Computed single and combined substitutions in a 68-residue minibinder against a polymerase nucleotidyl transferase domain protein

The target was the polymerase nucleotidyl transferase domain-containing protein from an unclassified Acidiferrobacter, possibly shown here as one domain of a longer chain: MYGFGRAAVAYGTRRRDTAVMSKGPPDTIGLPARDRHALVGRARAHSRILRDACRTRLVPPLAAALEAKRIWLFGSVARGEATEGSDADILVEVGDRIARERFLDRMSLAYAARHVARLPFECDIVPLSSEEIAEKLRSGNPFFRDLWAEKDTLA
The starting binder was a three-helix minibinder: MSKRKSRENETPEEKAERLKRRKLAKLLVEERGPMFKANLMEQTKEDYRKGIIDEDEKEDALEYLESL

Computed backbone of the complex, before any changes:
């Protein structure tokens, strides 16, 4: 979020905090270790479902619209920690032609592709050029460093 | 007319694209909140720094974002 200001609103909703007293999976405090293990397993399985939907339904129209060089998943889905109602977080390394477009024009293309994908869940798409990605990594931006460590290649 | 000309030379098509961008920016701020507004303002400045937009377009976009 440091490179995008305080975009944490999109990725760290307070509704999730209200439903869970801890930062772990929802409502696991006080459960026996066996029951917490089962909830972690469900989160991993749910994350795989969301990841597979992104790969099969989102990636083709998104790659075409942004002339993508790479597409990554990050956030809770990439970490295997998705809960019911989690958004998928997507980073796109856009093609050179798209990189010369205004940021809002890239967002417009991304949202049109998201609409075509018809996902049954929300996703947030971050369309950056190769240079912008390199700048964020070089700057040591903590949000981008965490993203980069957890990223999962979709294309 | 070029899509990159200032508003005094703006074609009807360029105006339509500018208004479409305003609508999208408003929807994004409403959906994602005031911290995303700051992010869009930062990205607008980056578009200018990289030569993608000129100073007039930057100032117009920032003025609009500030009003949200």
């Amino acid at each position: 979020m440091y490179g995008f200001g305080r975009a944490a609103v999109a990725y760290g909703t307070r509704r999730r905090d209200t439903a869970v007293m801890s930062k772990g999976p929802p409502d696991t405090i006080g459960l026996p270790a066996r029951d917490r293990h089962a909830l972690v397993g469900r989160a991993r399985a749910h994350s795989r479902i969301l990841r597979d939907a992104c790969r099969t339904r989102l990636v083709p129209p998104l790659a075409a619209a942004l002339e993508a060089k790479r597409i990554w998943l990050f956030g809770s889905v990439a970490r295997g920690e998705a809960t019911e109602g989690s958004d998928a977080d997507i980073l796109v390394e856009v093609g050179d032609r798209i990189a010369r477009e205004r940021f809002l024009d890239r967002m417009s293309l991304a949202y049109a592709a998201r609409h075509v994908a018809r996902l049954p869940f929300e996703c947030d798409i971050v369309p950056l050029s190769s240079e912008e990605i390199a700048e964020k990594l070089r700057s040591g931006n903590p949000f981008f460093r965490d993203l980069w460590a957890e990223k999962d290649t979709l294309a | 007319m070029s899509k990159r000309k200032s508003r005094e030379n703006e074609t009807p098509e360029e105006k339509a694209e500018r208004l479409k961008r305003r609508k999208l920016a408003k929807l994004l701020v409403e959906e994602r909140g005031p911290m995303f507004k700051a992010n869009l303002m930062e990205q607008t400045k980056e578009d200018y720094r990289k030569g993608i937009i000129d100073e007039d377009e930057k100032e117009d976009a920032l003025e609009y974002l500030e009003s949200l």

The modelled site lay largely on the target helix running from Ala99 to Ser108, which offers hydrophobic side chains (Phe103, Leu104, Met107) among charged ones (Arg100, Arg102, Asp105). Around it sat further acidic residues, Asp124, Glu132 and Glu135, with Phe4 and Tyr111 nearby. In the starting design, helix 1 of the binder placed Arg21 in a salt bridge with target Asp105 and Arg32 in one with target Asp124, while Leu24, Ala25 and Leu28 covered Leu104, Met107 and Tyr111. Helix 2 set Leu40 and Gln43 against Phe103, and Lys50 paired with Glu132. Ile52 and Ile53, in the loop that follows, lay against Arg102, and Glu57 on helix 3 formed a salt bridge with the same arginine. All structures and all verdicts on binding in this text come from computation; none was measured at the bench.

The first step combined R21L, L28M and E57D. In the starting design, which was the first working design, Arg21 paired with target Asp105 and lay along Arg102 and Leu104, Leu28 covered Met107 and Tyr111, and Glu57 held Arg102 through a salt bridge. The predicted effect was strongly negative, and the working design stayed as it was. Leu21 still touched Leu104 and Asp105, and Met28 added Leu104 to its contacts, but Asp57 had no steady contact and the pose shifted. A likely factor is that leucine, being uncharged, could not replace the salt bridge to Asp105, although the shares of the three substitutions cannot be separated.

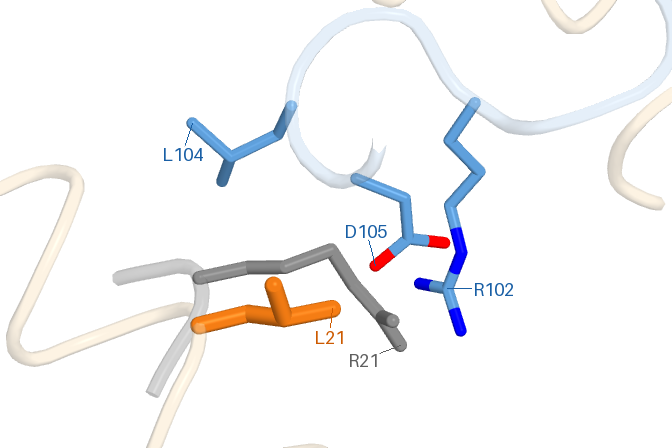
Close-up of R21L, with the old side chain in gray, the new one in orange and target residues Arg102, Leu104 and Asp105 in blue. These views use one predicted model apiece and draw its polar contacts as dashes; a bond that most other predictions lack is treated as absent in the text.

The second step changed helix 3 alone, with E57V. Glu57 formed the salt bridge with target Arg102. The variant scored far below the working design, which was kept. The model gave no reliable placement for it, so new contacts cannot be read. The loss is consistent with valine having no charge to offer Arg102.

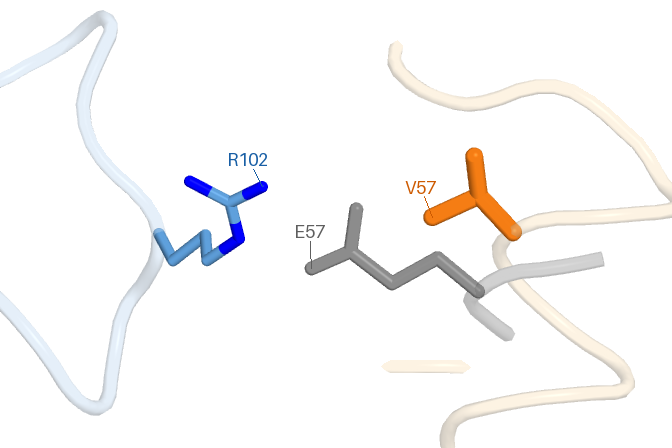
Close-up of E57V beside target Arg102, with the variant laid onto the earlier design's pose.

The third step was F36L, on helix 2, where Phe36 had no steady contact with the target. Scores came out level with the working design, so the substitution was not carried forward. Leu36 rested against target Tyr11 in a slightly different pose. One hydrophobic side chain had replaced another, which may be why little changed.

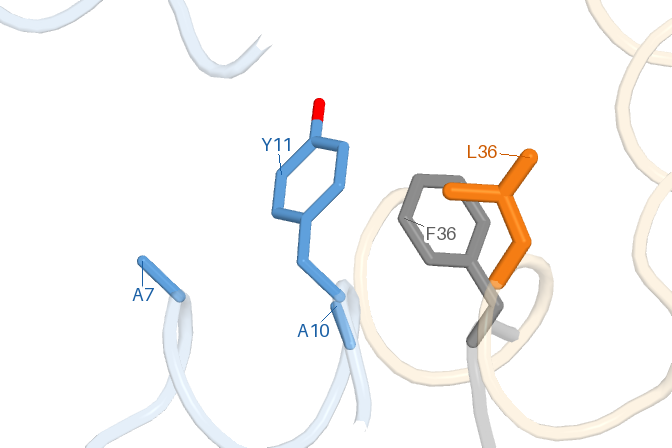
Close-up of F36L, with target residues Ala7, Ala10 and Tyr11.

The fourth step was Q43W, also on helix 2. Gln43 touched only target Phe103. The predicted effect was positive, and Trp43 entered the working design. The new side chain reached Tyr11, Leu128 and Glu132 as well as Phe103. The larger aromatic surface of tryptophan probably suited this partly hydrophobic patch better than the smaller, polar glutamine.

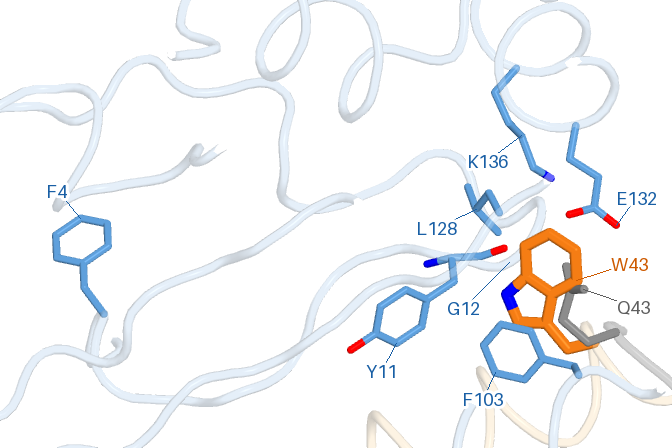
Close-up of Q43W, with target residues including Tyr11, Phe103, Leu128 and Glu132.

The fifth step, D47E, kept the charge and lengthened the side chain. Asp47 lay against target Arg102 and hydrogen-bonded to the backbone of Phe103. Predicted affinity was lower than for the working design, and Asp47 was retained. Glu47 kept both interactions, but the pose shifted and Ile52 lost its contacts with Glu101 and Arg102. The extra length of glutamate may have been harder to accommodate beside the loop.

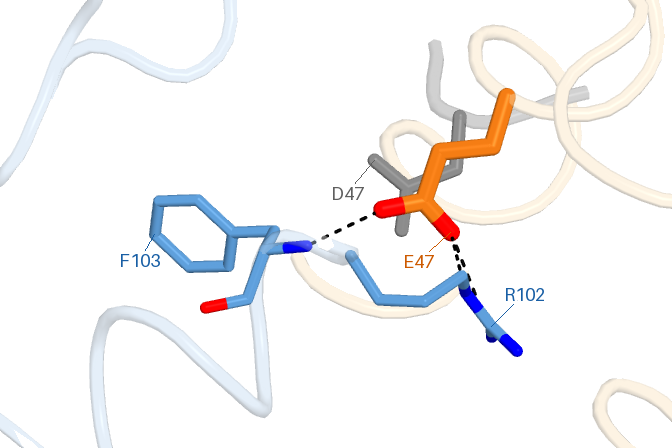
Close-up of D47E, with target residues Arg102 and Phe103.

The sixth step joined R21Q and R32L on helix 1 with K50Y on helix 2. Arg21 and Arg32 formed salt bridges with target Asp105 and Asp124, respectively, while Lys50 made only slight contact with Glu132. The combination scored far below the working design and was dropped. Gln21 kept a hydrogen bond to Asp105, Leu32 moved onto Arg6 and Val9, and Tyr50 lay against Glu131 and Glu132. In the shifted pose, Glu17 and Lys20 gained salt bridges with Arg102 and Asp105, yet Leu24 and Ala25 lost hydrophobic contacts. Removing two positive charges that faced target acids is a plausible cause, but the step does not isolate any one change.

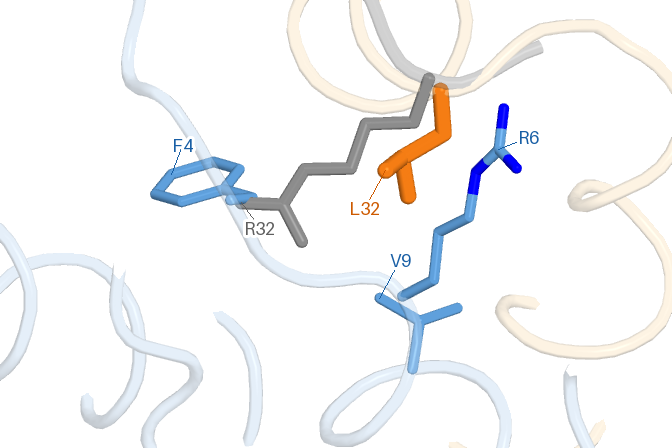
Close-up of R32L, with target residues Phe4, Arg6 and Val9 and the old binder laid onto the new pose.

The seventh step placed three substitutions along helix 2: N39F, D47E and K50F. Asn39 touched target Tyr11, Asp47 engaged Arg102 and the backbone of Phe103, and Lys50 again met Glu132 only lightly. The predicted effect was negative by a wide margin, and none of the three was kept. Phe39 reached Phe4 and Phe103, Phe50 lay against Glu131, and Glu47 even gained a salt bridge with Arg102. Ile52, however, again lost Glu101 and Arg102, as it had with D47E alone, so the longer acid at 47 may have contributed.

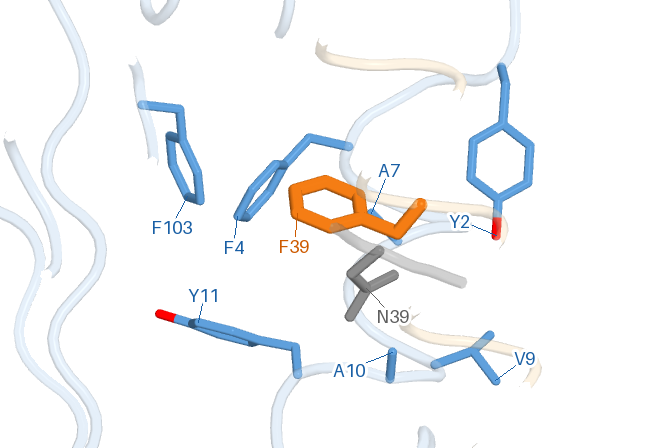
Close-up of N39F, with target residues including Phe4, Tyr11 and Phe103.

The eighth step was K20R, on helix 1, where Lys20 made a marginal contact with target Ser108. Predicted affinity was essentially unchanged, and Lys20 stayed. Arg20 had no steady contact. Both side chains are positively charged and neither was much engaged, which fits the flat result.

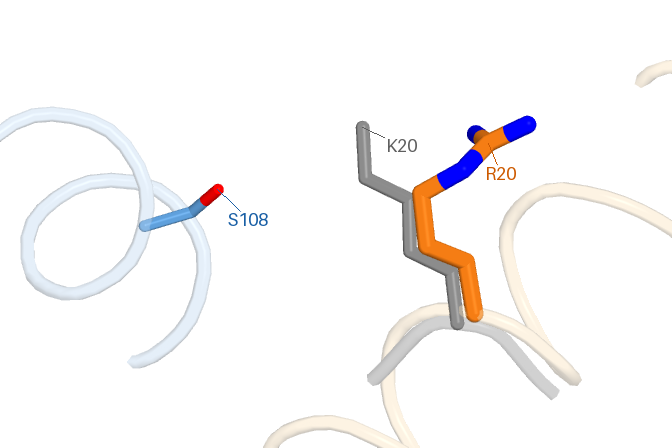
Close-up of K20R, with target residue Ser108.

The ninth step brought back N39F and K50F, this time with E46S. Asn39 touched target Tyr11, Glu46 sat near the like charge of Glu135, and Lys50 had its light contact with Glu132. This variant scored above the working design, and all three substitutions were carried forward. Phe39 covered Tyr11 and Phe103, and Phe50 spread over Glu131, Glu132 and Glu135, while Ser46 made only faint contact with Glu132 and Glu135. As the pose shifted, Glu42 gained a salt bridge with Lys136 and Trp43 reached Phe144, though Arg32 lost some of its packing on Asp124. Removing the negative charge at 46 probably eased repulsion from Glu135, but the gain belongs to the set. The seventh step had the same two phenylalanines with a different partner, so their value appears to depend on what accompanies them.

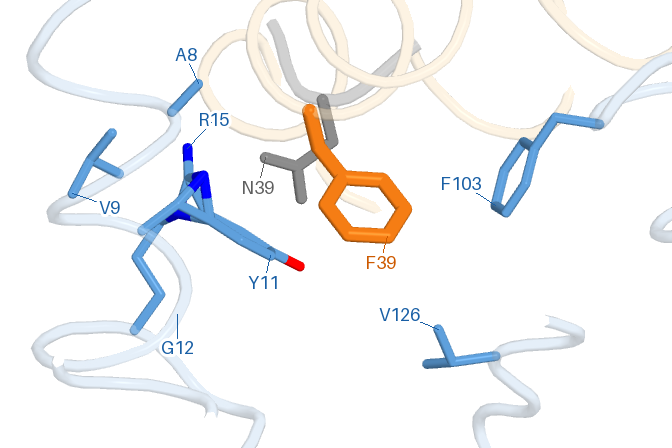
Close-up of N39F, with target residues including Tyr11, Phe103 and Val126.

The tenth step combined F50M, I53L and E57M. In the new working design, Phe50 lay across target Glu131, Glu132 and Glu135, Ile53 lay against Arg102, and Glu57 held its salt bridge with Arg102. Scores fell below the working design, and the trio was rejected. Met50 and Leu53 kept the contacts of the residues they replaced, whereas Met57 only grazed Arg102. The lost charge pairing at 57 is the clearest candidate, though the other two changes cannot be ruled out.

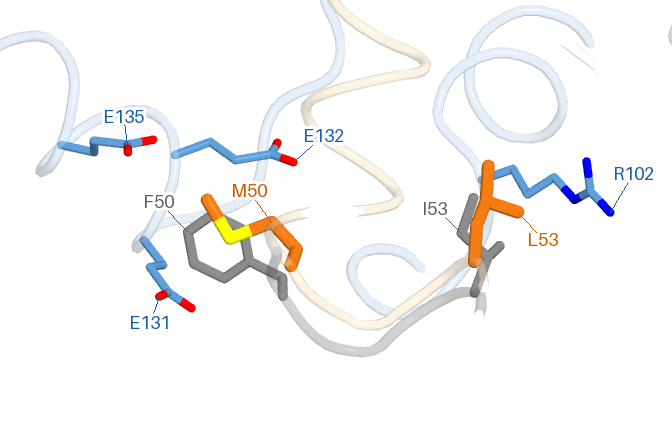
Close-up of F50M and I53L, with target residues Arg102, Glu131, Glu132 and Glu135.

The eleventh step, W43Q, returned position 43 to its original residue within the newer background. Trp43 now touched target Phe103, Leu128, Glu132, Lys136 and Phe144. Predicted affinity was about the same, and Trp43 was kept. Gln43 retained Phe103 and hydrogen-bonded to Lys136, while Ser46 gained a hydrogen bond to Glu132. These polar contacts may have offset the lost aromatic surface, so the advantage of tryptophan seen earlier seems to depend on its surroundings.

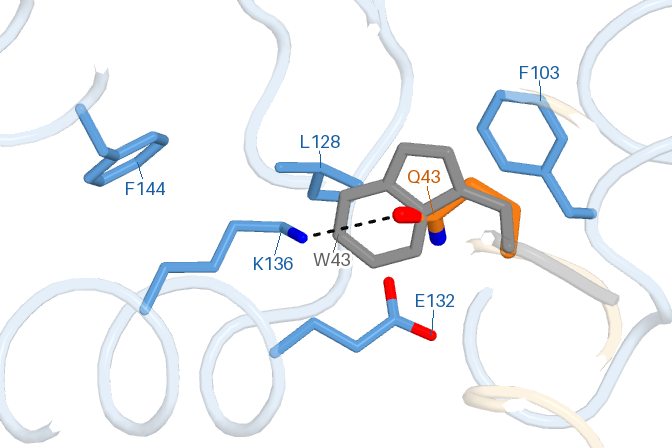
Close-up of W43Q, with target residues Phe103, Leu128, Glu132, Lys136 and Phe144.

The twelfth step was P34R, at the start of helix 2, where Pro34 had no steady contact with the target. The predicted effect was strongly negative, and Pro34 remained. Arg34 made no steady contact either, so the contacts do not explain the drop.

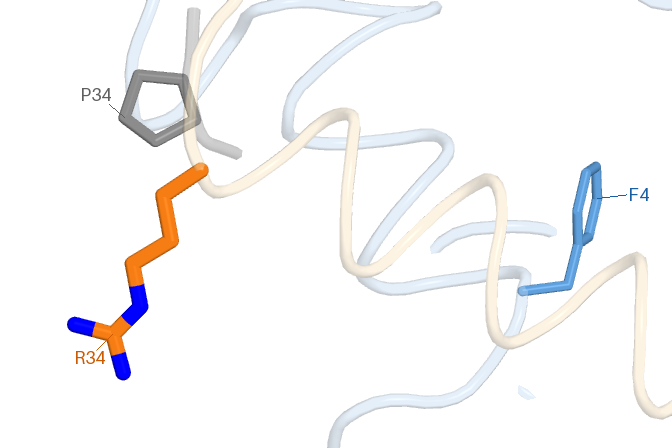
Close-up of P34R, with target residue Phe4.

The thirteenth step tested F50L by itself. Phe50 lay against target Glu131, Glu132 and Glu135. The variant scored far below the working design, and Phe50 was retained. Leu50 still touched Glu131 and Glu132 but no longer Glu135. Its smaller, non-aromatic side chain probably covered this surface less well, although one lost contact seems little to account for so large a fall.

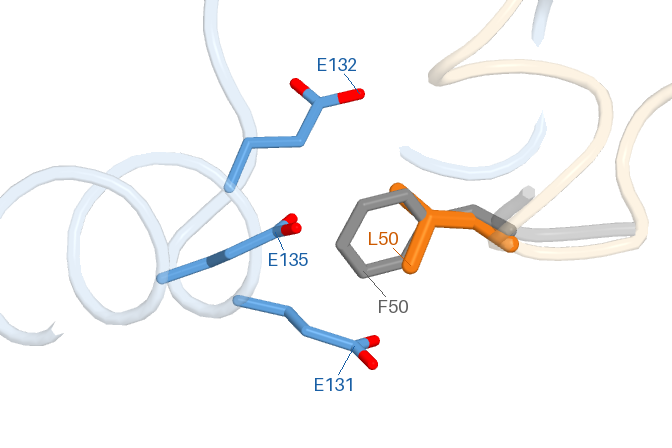
Close-up of F50L, with target residues Glu131, Glu132 and Glu135.

The fourteenth step grouped F36L with E57D and E66L on helix 3. Phe36 and Glu66 had no steady contact with the target, while Glu57 formed the salt bridge with Arg102. Predicted affinity was much lower, and the working design stood. No dependable pose was obtained, so the new contacts are unknown. The shorter acid at 57 may have weakened the link to Arg102, but the step does not single it out.

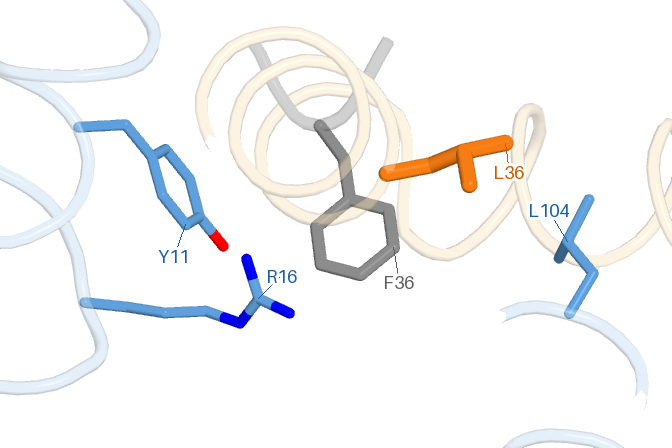
Close-up of F36L, with target residues Tyr11, Arg16 and Leu104 and the variant laid onto the earlier design's pose.

The fifteenth step combined R32Y, P34I and E42W. Arg32 formed salt bridges with target Asp87 and Asp124, Pro34 had no steady contact, and Glu42 formed a salt bridge with Lys136. The set scored far below the working design and was discarded. The model again failed to settle on a placement. Two charged residues that paired with the target had become uncharged, which plausibly hurt, but the change at Pro34 may have mattered as well.

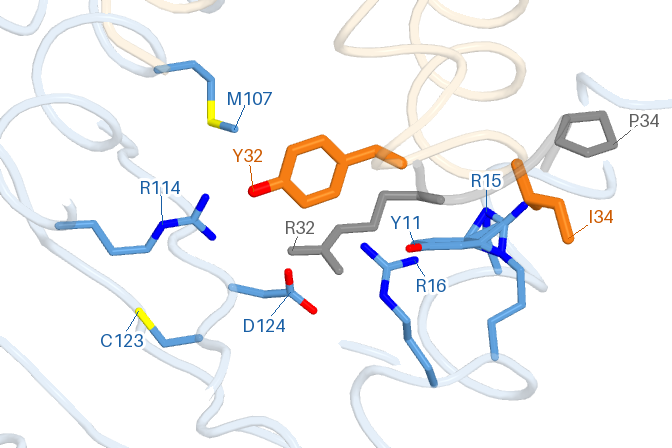
Close-up of R32Y and P34I, with target residues including Met107, Arg114 and Asp124 and the variant laid onto the earlier design's pose.

The sixteenth step was L28E with S46T and I53L. Leu28 made slight contact with target Leu104 and Met107, Ser46 was only loosely engaged with Glu132 and Glu135, and Ile53 lay against Arg102. The predicted effect was negative and large, and nothing was carried forward. With no trustworthy pose, the contacts offer no explanation. A charged glutamate facing Leu104 and Met107 is a reasonable suspect, but not an isolated one.

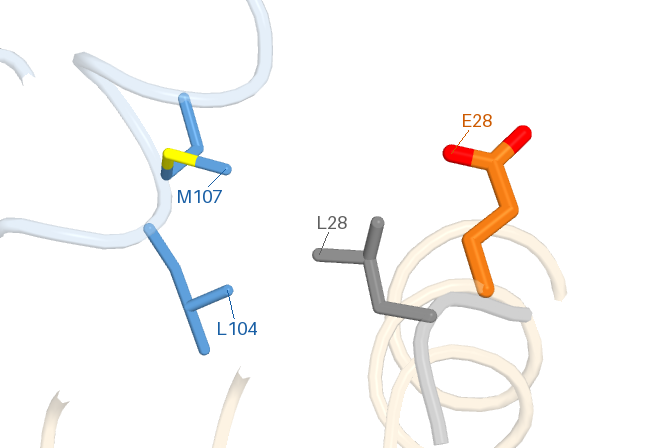
Close-up of L28E, with target residues Leu104 and Met107 and the variant laid onto the earlier design's pose.

The seventeenth step joined W43Q, D47K and F50L. Trp43 covered target Phe103, Leu128, Glu132, Lys136 and Phe144; Asp47 engaged Arg102 and Phe103 but sat near the like charge of Glu132; Phe50 lay over Glu131, Glu132 and Glu135. Scores matched those of the working design, which was not replaced. The binder adopted a different pose, in which Gln43 hydrogen-bonded to Tyr111, Lys47 paired with Asp124 and touched Phe103 and Val126, and Leu50 lay against Phe143 while its backbone hydrogen-bonded to Asn141. The positive charge of lysine suited Asp124 in that arrangement, but the result says little about these residues in the original pose.

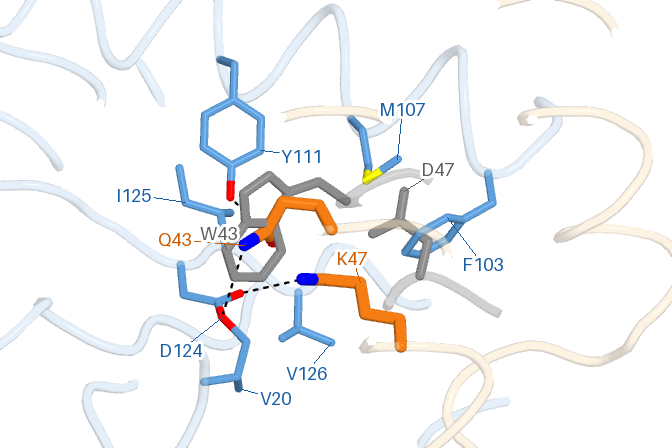
Close-up of W43Q and D47K, with target residues including Phe103, Tyr111, Asp124 and Val126 and the old binder laid onto the new pose.

The best design overall was the one formed at the ninth step, which carried N39F, Q43W, E46S and K50F relative to the start. It scored far above the starting design, and its predicted interface was confident: MSKRKSRENETPEEKAERLKRRKLAKLLVEERGPMFKAFLMEWTKSDYRFGIIDEDEKEDALEYLESL

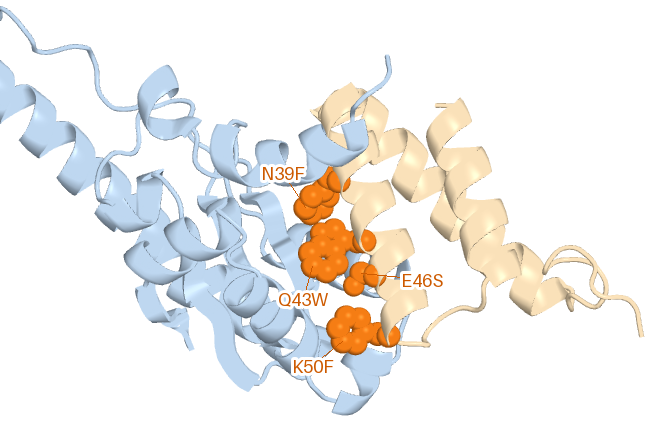
The whole final complex, with the target in pale blue, the binder in pale orange and the side chains that differ from the start as orange spheres.

Taken together, the predictions favor a binder that matches charges at the edges of this site and covers its hydrophobic centre. On helix 1, arginine at 21 and 32 suits target Asp105 and Asp124; every replacement there accompanied a large loss, though always alongside other changes. Leu24, Ala25 and Leu28 supply the hydrophobic cover over Leu104 and Met107, and a charge at 28 looks unwise, though it was not tested alone.

On helix 2, phenylalanine at 39 and 50 is favored in the company of serine at 46. At 50, leucine alone was clearly poorer in the working pose, while methionine was tried only in a combination that lost. Tryptophan at 43 helped early, yet glutamine proved equivalent later, so a large aromatic there is useful rather than essential. Aspartate at 47 is preferred to the longer glutamate, and Glu42 offers a partner for Lys136. Pro34 is best left alone, for reasons the contacts do not reveal.

Beyond helix 2, Ile52 and Ile53 lie against the arginines of the target helix, and glutamate at 57 should be kept to pair with Arg102. Valine alone was much worse there, and aspartate and methionine appeared only in losing combinations. What the predictions advise against is giving up these charge pairs, placing acids close to Glu132 and Glu135 without a compensating contact, and assuming that a substitution will behave the same way in a new background.